Substitutions in a nanobody against a DUF721 domain-containing protein

The target was a DUF721 domain-containing protein from Candidatus Yanofskybacteria, possibly a single domain of it.

Target sequence: MFKSIGIITEKRKNFFKNRITKDNSVKDAMEEFLNIFFIKEKKLFKNKITVVISGNNLIISAPNKIVANEMAMRIGELTMIFKKKNLLFDRVIIK

Starting nanobody, numbered sequentially along the chain: QVQLQESGGGLVQAGGSLRLSCAASGSISSIVIMGWYRQAPGKEREFVAGITKRGNPLYADSVKGRFTISRDNDTVYLQMNSLKPEDTAVYYCAALVLRRGGVFELIQYWGQGTQVTVSS

Folding the sequences together gives this model.
Amino acid sequence: MFKSIGIITEKRKNFFKNRITKDNSVKDAMEEFLNIFFIKEKKLFKNKITVVISGNNLIISAPNKIVANEMAMRIGELTMIFKKKNLLFDRVIIK
Amino acid sequence: QVQLQESGGGLVQAGGSLRLSCAASGSISSIVIMGWYRQAPGKEREFVAGITKRGNPLYADSVKGRFTISRDNDTVYLQMNSLKPEDTAVYYCAALVLRRGGVFELIQYWGQGTQVTVSS
Repeated sequence: MFKSIGIITEKRKNFFKNRITKDNSVKDAMEEFLNIFFIKEKKLFKNKITVVISGNNLIISAPNKIVANEMAMRIGELTMIFKKKNLLFDRVIIK
Repeated sequence: QVQLQESGGGLVQAGGSLRLSCAASGSISSIVIMGWYRQAPGKEREFVAGITKRGNPLYADSVKGRFTISRDNDTVYLQMNSLKPEDTAVYYCAALVLRRGGVFELIQYWGQGTQVTVSS
């Protein structure tokens, strides 16, 4: 999530560009994961699964604990998608 | 909670082979993926290969066809064939642990690393 703050220096332009690219890569990875394991439920959950990058941590919010548990049961596959895209986090939280 | 011990690094000529090993100990029942990352001087740590508990492997594009990851219980192996100078790096064993509680938390554990040097 970005906040616009007036004048952007060259270092801040590179920071925003890198952050946007990482956010998009995470969104792509989540879309791939949902397409493989939740294709029938994807329309029901489309706007109810949120993903936030906070520093080196990734927070995935599910609409309820049943969905969170289903994602956790398949976390190996999600993580492999992340690794394929060279996405590295210190912690990933599914709540 | 999880300790990782790498072995098998060293110096090898281009075109040669090495086999890395990593033994996991501690709270190992919660490990969902084991694998390898590498870091060359001045570069970011990058994914090399990983394997799930069920034995499903994944490779970085740069090593596909040359490297093979395998797992025997709590030990993971990386067979590295057709080595190139650009494979020179410190190789880190990695274990991804799932903690269950009020939330589900994935925590990455790292070994100390083993040096692989590929000379021309």

All structures and effects on binding described here were predicted by computer, and none was measured.

Round 1. With L58D and F104Y together, the nanobody was predicted to bind worse than the starting design. In CDR2, L58 had rested on target M80 and K84, while in CDR3, F104 had lain against target A68, N69, A72 and I94 and formed a main-chain hydrogen bond with I94. The variant could not be placed reliably, so its contacts were unknown. A charge beside a methionine or a hydroxyl in a largely nonpolar site could each have been costly, but the two effects could not be separated. The starting design remained the current lead.

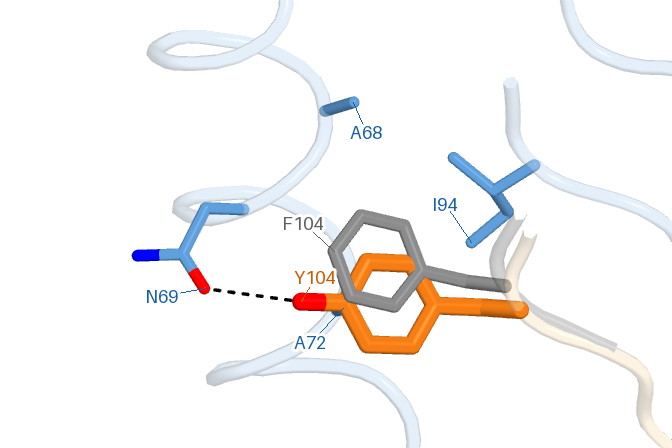
F104Y beside target A68, N69, A72 and I94, with the old side chain in gray, the new one in orange and target residues in blue. The close-ups each come from a single predicted structure, whose polar contacts are dashed; some don't hold up in repeat predictions, and the text doesn't count them.

Round 2. Predicted affinity decreased sharply with L58Q and V103P. Binder L58 had touched target M80 and K84, and V103 in CDR3 had sat against I93 and K95 on a target strand. Again the model gave no trustworthy pose. Proline restricts the backbone and may have distorted the loop next to the hydrogen bond between binder F104 and target I94, although the more polar residue at 58 could also have contributed. Neither substitution was kept.

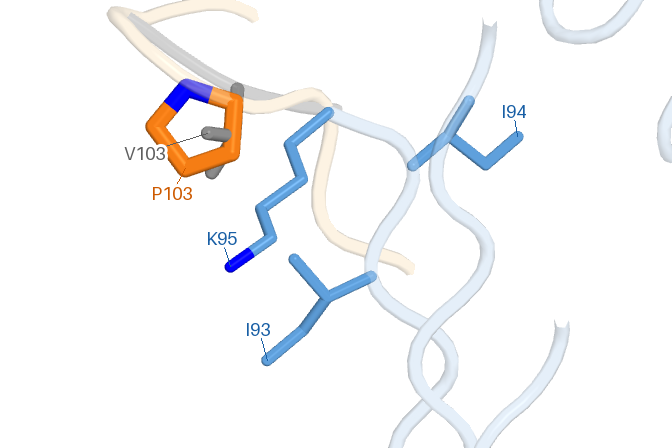
V103P with target I93, I94 and K95.

Round 3. I33T, in CDR1, left predicted affinity about the same. The isoleucine had contacted G76, T79, M80 and K83 along a target helix, whereas the smaller threonine reached only G76 and M80. Elsewhere, binder L98 settled against target A72, and binder Y37 lost its hydrogen bond to target K83. The gain may have offset the losses, or those contacts may have been worth little. The current lead did not change.

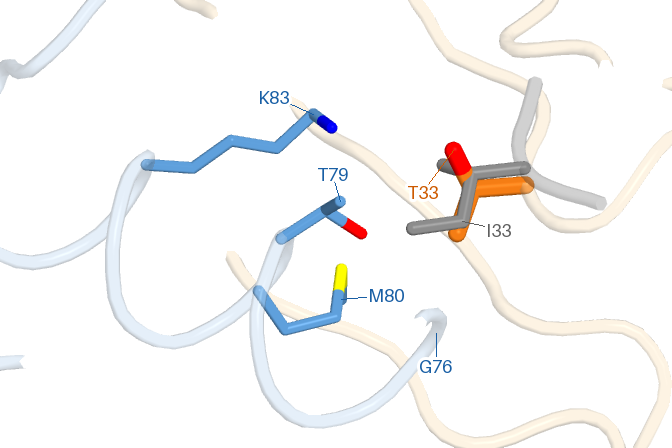
I33T with target G76, T79, M80 and K83.

Round 4. L106Q, in CDR3, was predicted to be harmful. The leucine had packed against target I75 and V92, with its main chain hydrogen-bonded to V92. Glutamine lost that packing and made its main-chain bond to target D90 instead, while binder Y37 came away from target L88. The polar amide was probably a poor match for this hydrophobic patch, allowing the loop to shift along the target strand. L106 was retained.

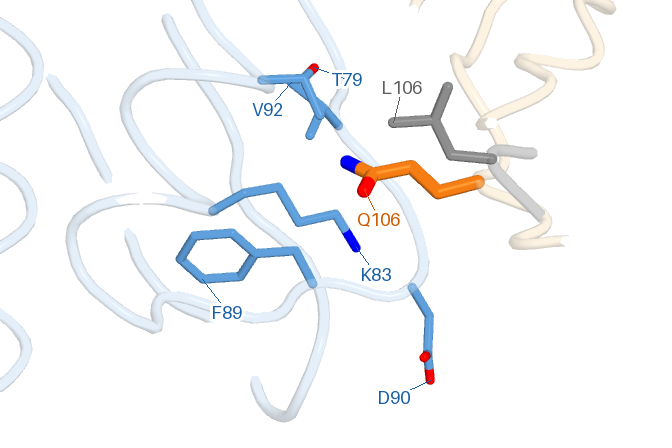
L106Q with target T79, K83, F89, D90 and V92, the old binder superimposed on the new pose.

Round 5. G102V, in CDR3, was predicted to be harmless but brought no gain. Glycine had only grazed target K65, and valine did the same. The added hydrophobic bulk apparently found no surface to bury, and the substitution was not carried forward.

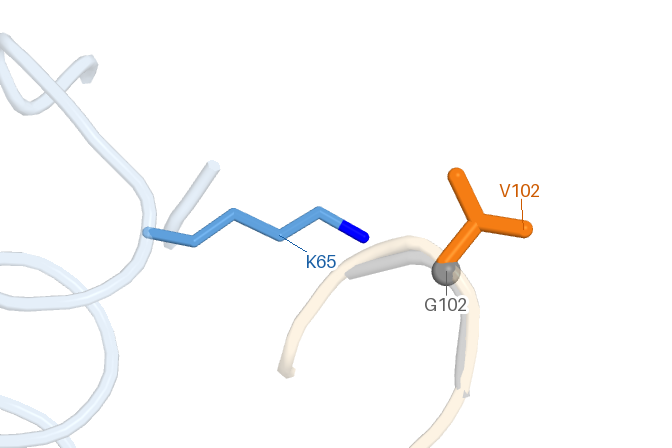
G102V near target K65.

Round 6. The pair G50E and L98F was predicted to bind far better. In CDR2, G50 had made only glancing contact with target M80, but the glutamate lay against target K83 and formed a salt bridge with it. In CDR3, F98 merely brushed target A72, as L98 had. Binder R45 gained contact with target L88 and binder I107 with target R91, while binder R99 moved near the like charge of R91. Binder I33 left target G76 and T79, and binder Y37 lost its hydrogen bond to K83. The new salt bridge was the most plausible source of the gain, though neither substitution was tested alone. Both entered the current lead.

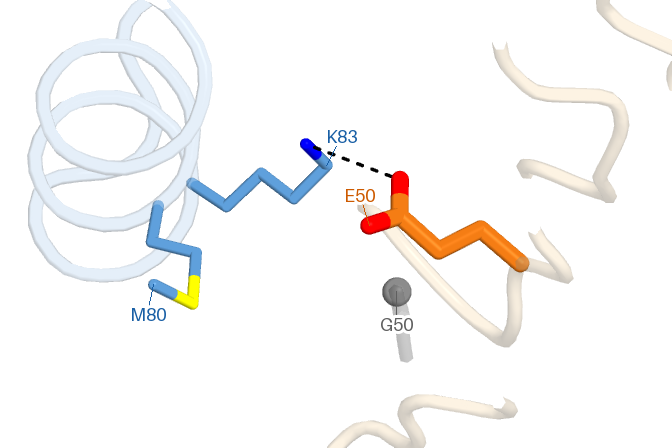
G50E with target M80 and K83.

Round 7. I33T, now made alongside E50 and F98, increased predicted affinity. Neither isoleucine nor threonine held a steady contact with the target in this background, and the only gain was packing of binder L106 against target V92. The contacts did not really explain the result, and any effect was probably indirect. A substitution that had been neutral in round 3 thus helped in a different context, and T33 joined the current lead.

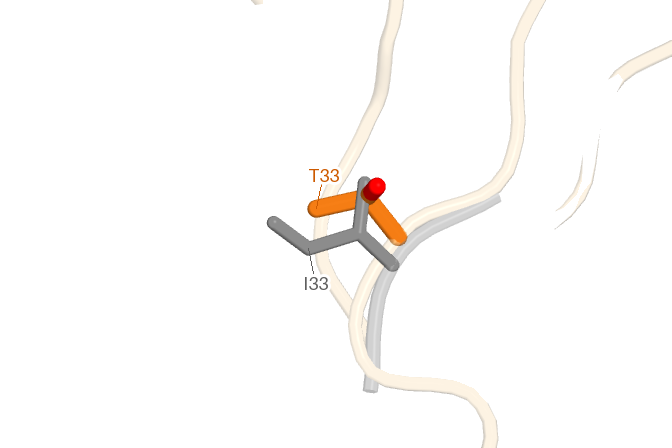
I33T, with no target residue close enough to be drawn.

Round 8. F98W with F104S produced a large decrease in predicted affinity. Binder F98, which in the current lead rested on target I75, gave way to a tryptophan touching both A72 and I75. At binder position 104, serine kept the main-chain bond to target I94 but lost all the ring's packing against A68, N69, A72 and I94. Emptying that site between helix and strand was the likelier cause, although a cost from tryptophan could not be excluded. Both substitutions were dropped.

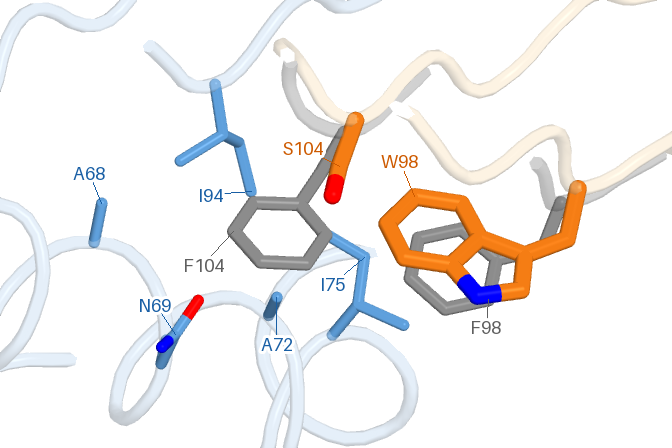
F104S and F98W with target A68, N69, A72, I75 and I94.

Round 9. The variant carrying F98Q and L106I was predicted to bind far worse. Glutamine at 98 gave up the contact with target I75 and scarcely reached A72. Isoleucine at 106 kept the leucine's packing on target I75 and V92 and its main-chain bond to V92, but exchanged T79 for I94. These modest changes did not fully account for so large a drop. Branching close to the backbone at 106, or a polar group near I75, may have been unfavorable. The current lead stood.

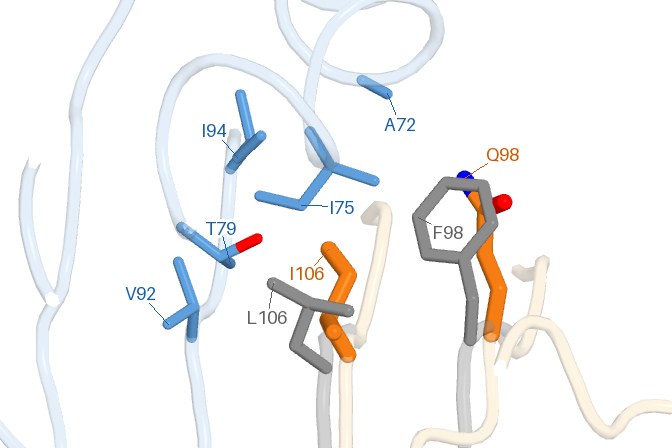
L106I and F98Q with target A72, I75, T79, V92 and I94.

Round 10. Together, L96F and L106Y were predicted to be harmful. In CDR3, L96 had been in marginal contact with target T79 and K83, and phenylalanine packed against T79. Tyrosine at 106 kept target I75 and the main-chain bond to V92, and it both touched A72 and hydrogen-bonded to its backbone. However, it lost the leucine's packing on T79 and V92, and binder W110 parted from target L88. The larger rings may have fitted poorly despite their new contacts, but neither could be blamed individually. The pair was discarded.

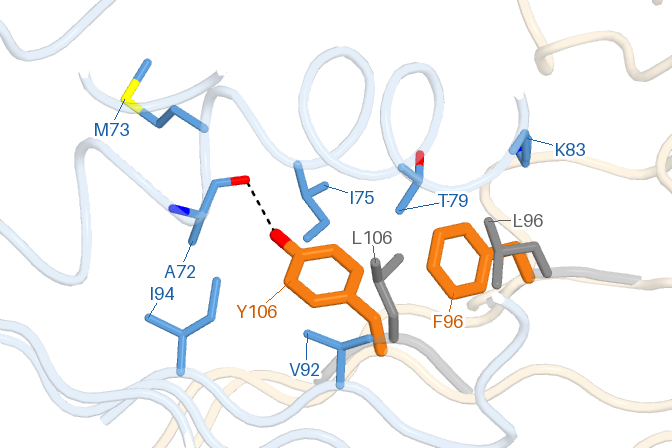
L106Y and L96F with target A72, M73, I75, T79, K83, V92 and I94.

Round 11. L96E alone was predicted to bind better. Where leucine had only skimmed target T79 and K83, glutamate formed a salt bridge with K83, the lysine already paired with binder E50. The gain came despite lost packing between binder L106 and target V92 and between binder W110 and target L88. This suggested that complementing the lysine's charge was worth more than those nonpolar contacts. E96 became part of the current lead.

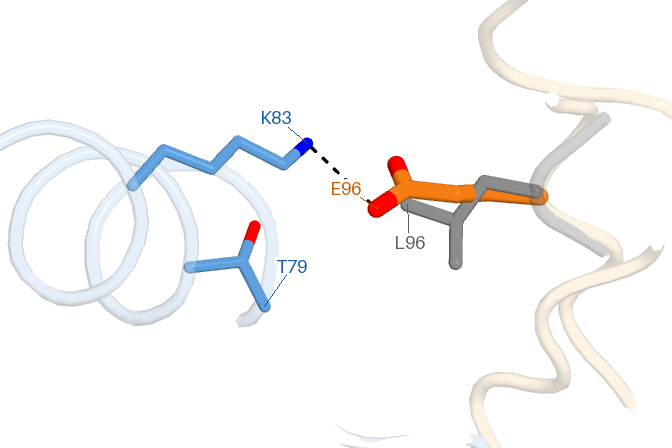
L96E with target T79 and K83.

Round 12. R99Y, in CDR3, made no appreciable difference to predicted affinity. The arginine had sat near the like charge of target R91, and tyrosine removed that pairing without making a lasting contact of its own. Any repulsion was therefore probably weak, as it can be between flexible, solvent-exposed side chains. R99 stayed.

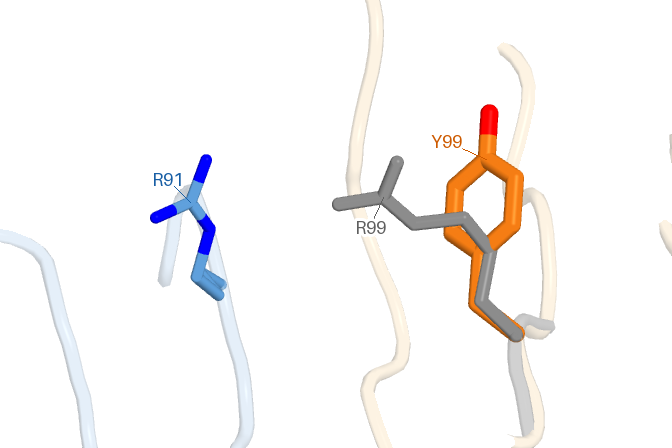
R99Y near target R91.

Round 13. F98P was predicted to be harmless, with no real benefit. In the current lead, F98 lay against target A72 and I75, whereas proline had no stable contact. Binder F104 gained target I75 while leaving A68 and N69, and binder R45 lost a backbone hydrogen bond to target N86. The ring at 98 thus seemed dispensable, perhaps because F104 could cover I75. This hinted that positions 104 and 106 had mattered more in rounds 8 and 9, although proline need not behave like tryptophan or glutamine. F98 was kept.

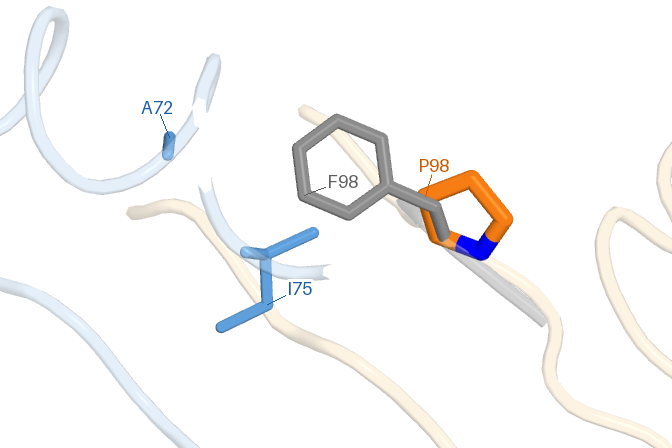
F98P with target A72 and I75.

Round 14. Predicted affinity held steady with I107T in CDR3. Threonine packed against target R91 just as isoleucine had, suggesting that a smaller, more polar branched residue was enough there. The backbone hydrogen bond between binder R45 and target N86 disappeared, as did the closeness of binder R99 to R91. The substitution was not adopted.

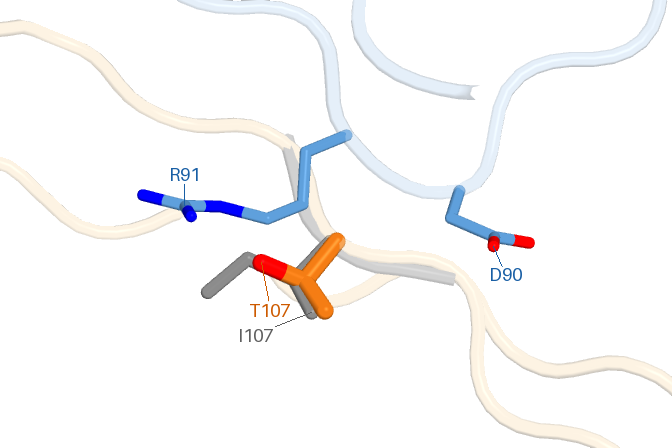
I107T with target D90 and R91.

Round 15. F98L combined with F104L decreased predicted affinity. Leucine at 98 made only slight contact with target I75, where the ring had covered both A72 and I75. Leucine at 104 kept target A72, I94 and the main-chain bond and added I75, but no longer reached K65, A68 or N69. Since position 98 had tolerated proline, position 104 was the stronger suspect. F104 had also left A68 and N69 in round 13 without penalty, so the ring's size and shape may have mattered more than those particular contacts. Neither leucine was kept.

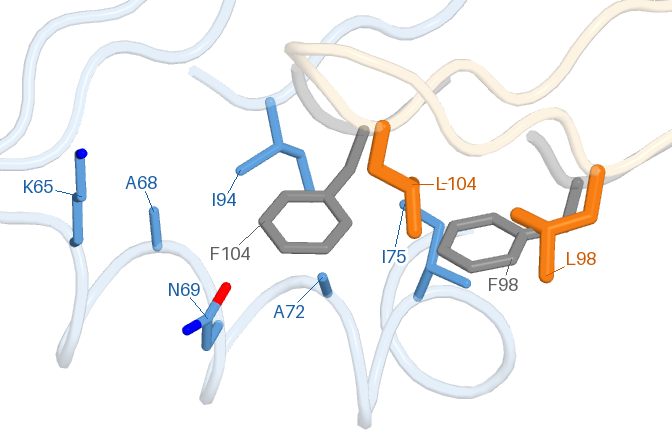
F104L and F98L with target K65, A68, N69, A72, I75 and I94.

Round 16. Y59F and E105Q together were predicted to be neutral. Position 59, in CDR2, had no persistent target contact with either ring. In CDR3, the salt bridge from E105 to target R91 became a hydrogen bond from glutamine, which apparently served about as well. The current lead was unchanged.

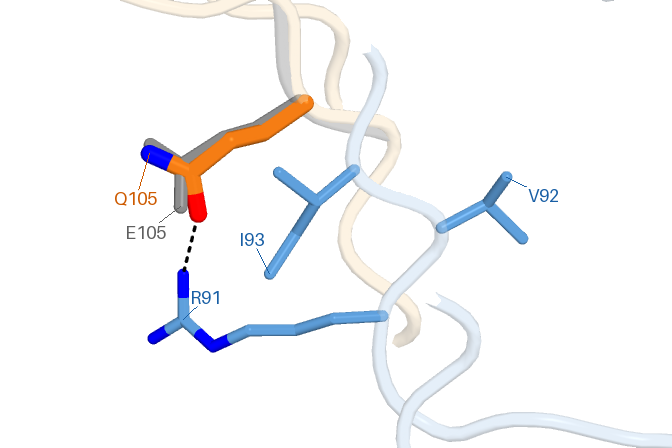
E105Q with target R91, V92 and I93.

The best design overall was the one from round 11, carrying I33T, G50E, L96E and L98F. It was predicted to bind far better than the starting nanobody, and its interface was modelled with confidence.

Final sequence: QVQLQESGGGLVQAGGSLRLSCAASGSISSIVTMGWYRQAPGKEREFVAEITKRGNPLYADSVKGRFTISRDNDTVYLQMNSLKPEDTAVYYCAAEVFRRGGVFELIQYWGQGTQVTVSS

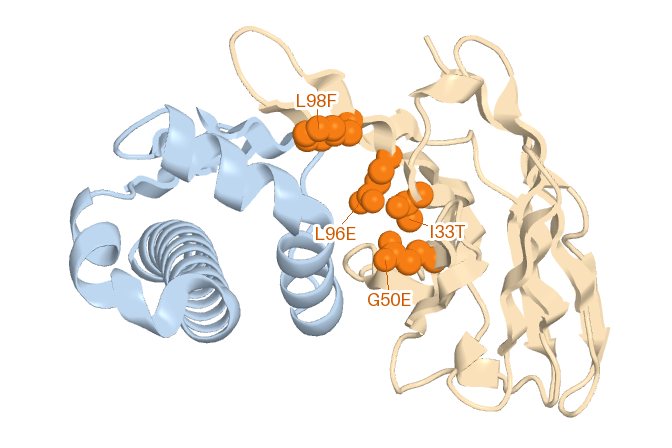
The whole final complex, with the target in pale blue, the binder in pale orange and side chains that differ from the start as orange spheres.

For this target, the predictions favored acidic side chains around K83, supplied by glutamates at binder positions 50 and 96, with the clearest evidence at 96. They also favored a CDR3 running along the target's D90 to K95 segment, with main-chain bonds from binder F104 to I94, L106 to V92 and Q108 to D90. Phenylalanine was preferred at 104, against target K65, A68, N69, A72 and I94, and leucine at 106, against I75 and T79. Every variant that replaced either was predicted to bind worse, although only L106Q was tested alone. Binder Y37, R45, F47, L58, V103 and W110 completed the modelled interface, and threonine was favored at 33 in the improved background, without touching the target steadily.

Binder positions 59, 98, 99, 102, 105 and 107 tolerated at least one replacement, and charge matching at target R91 appeared to matter much less than at K83. The predictions argued against glutamine at 106 and, less certainly because the substitutions came in pairs, against other shapes at 106, smaller or hydroxyl-bearing residues at 104, proline at 103 and polar residues at 58.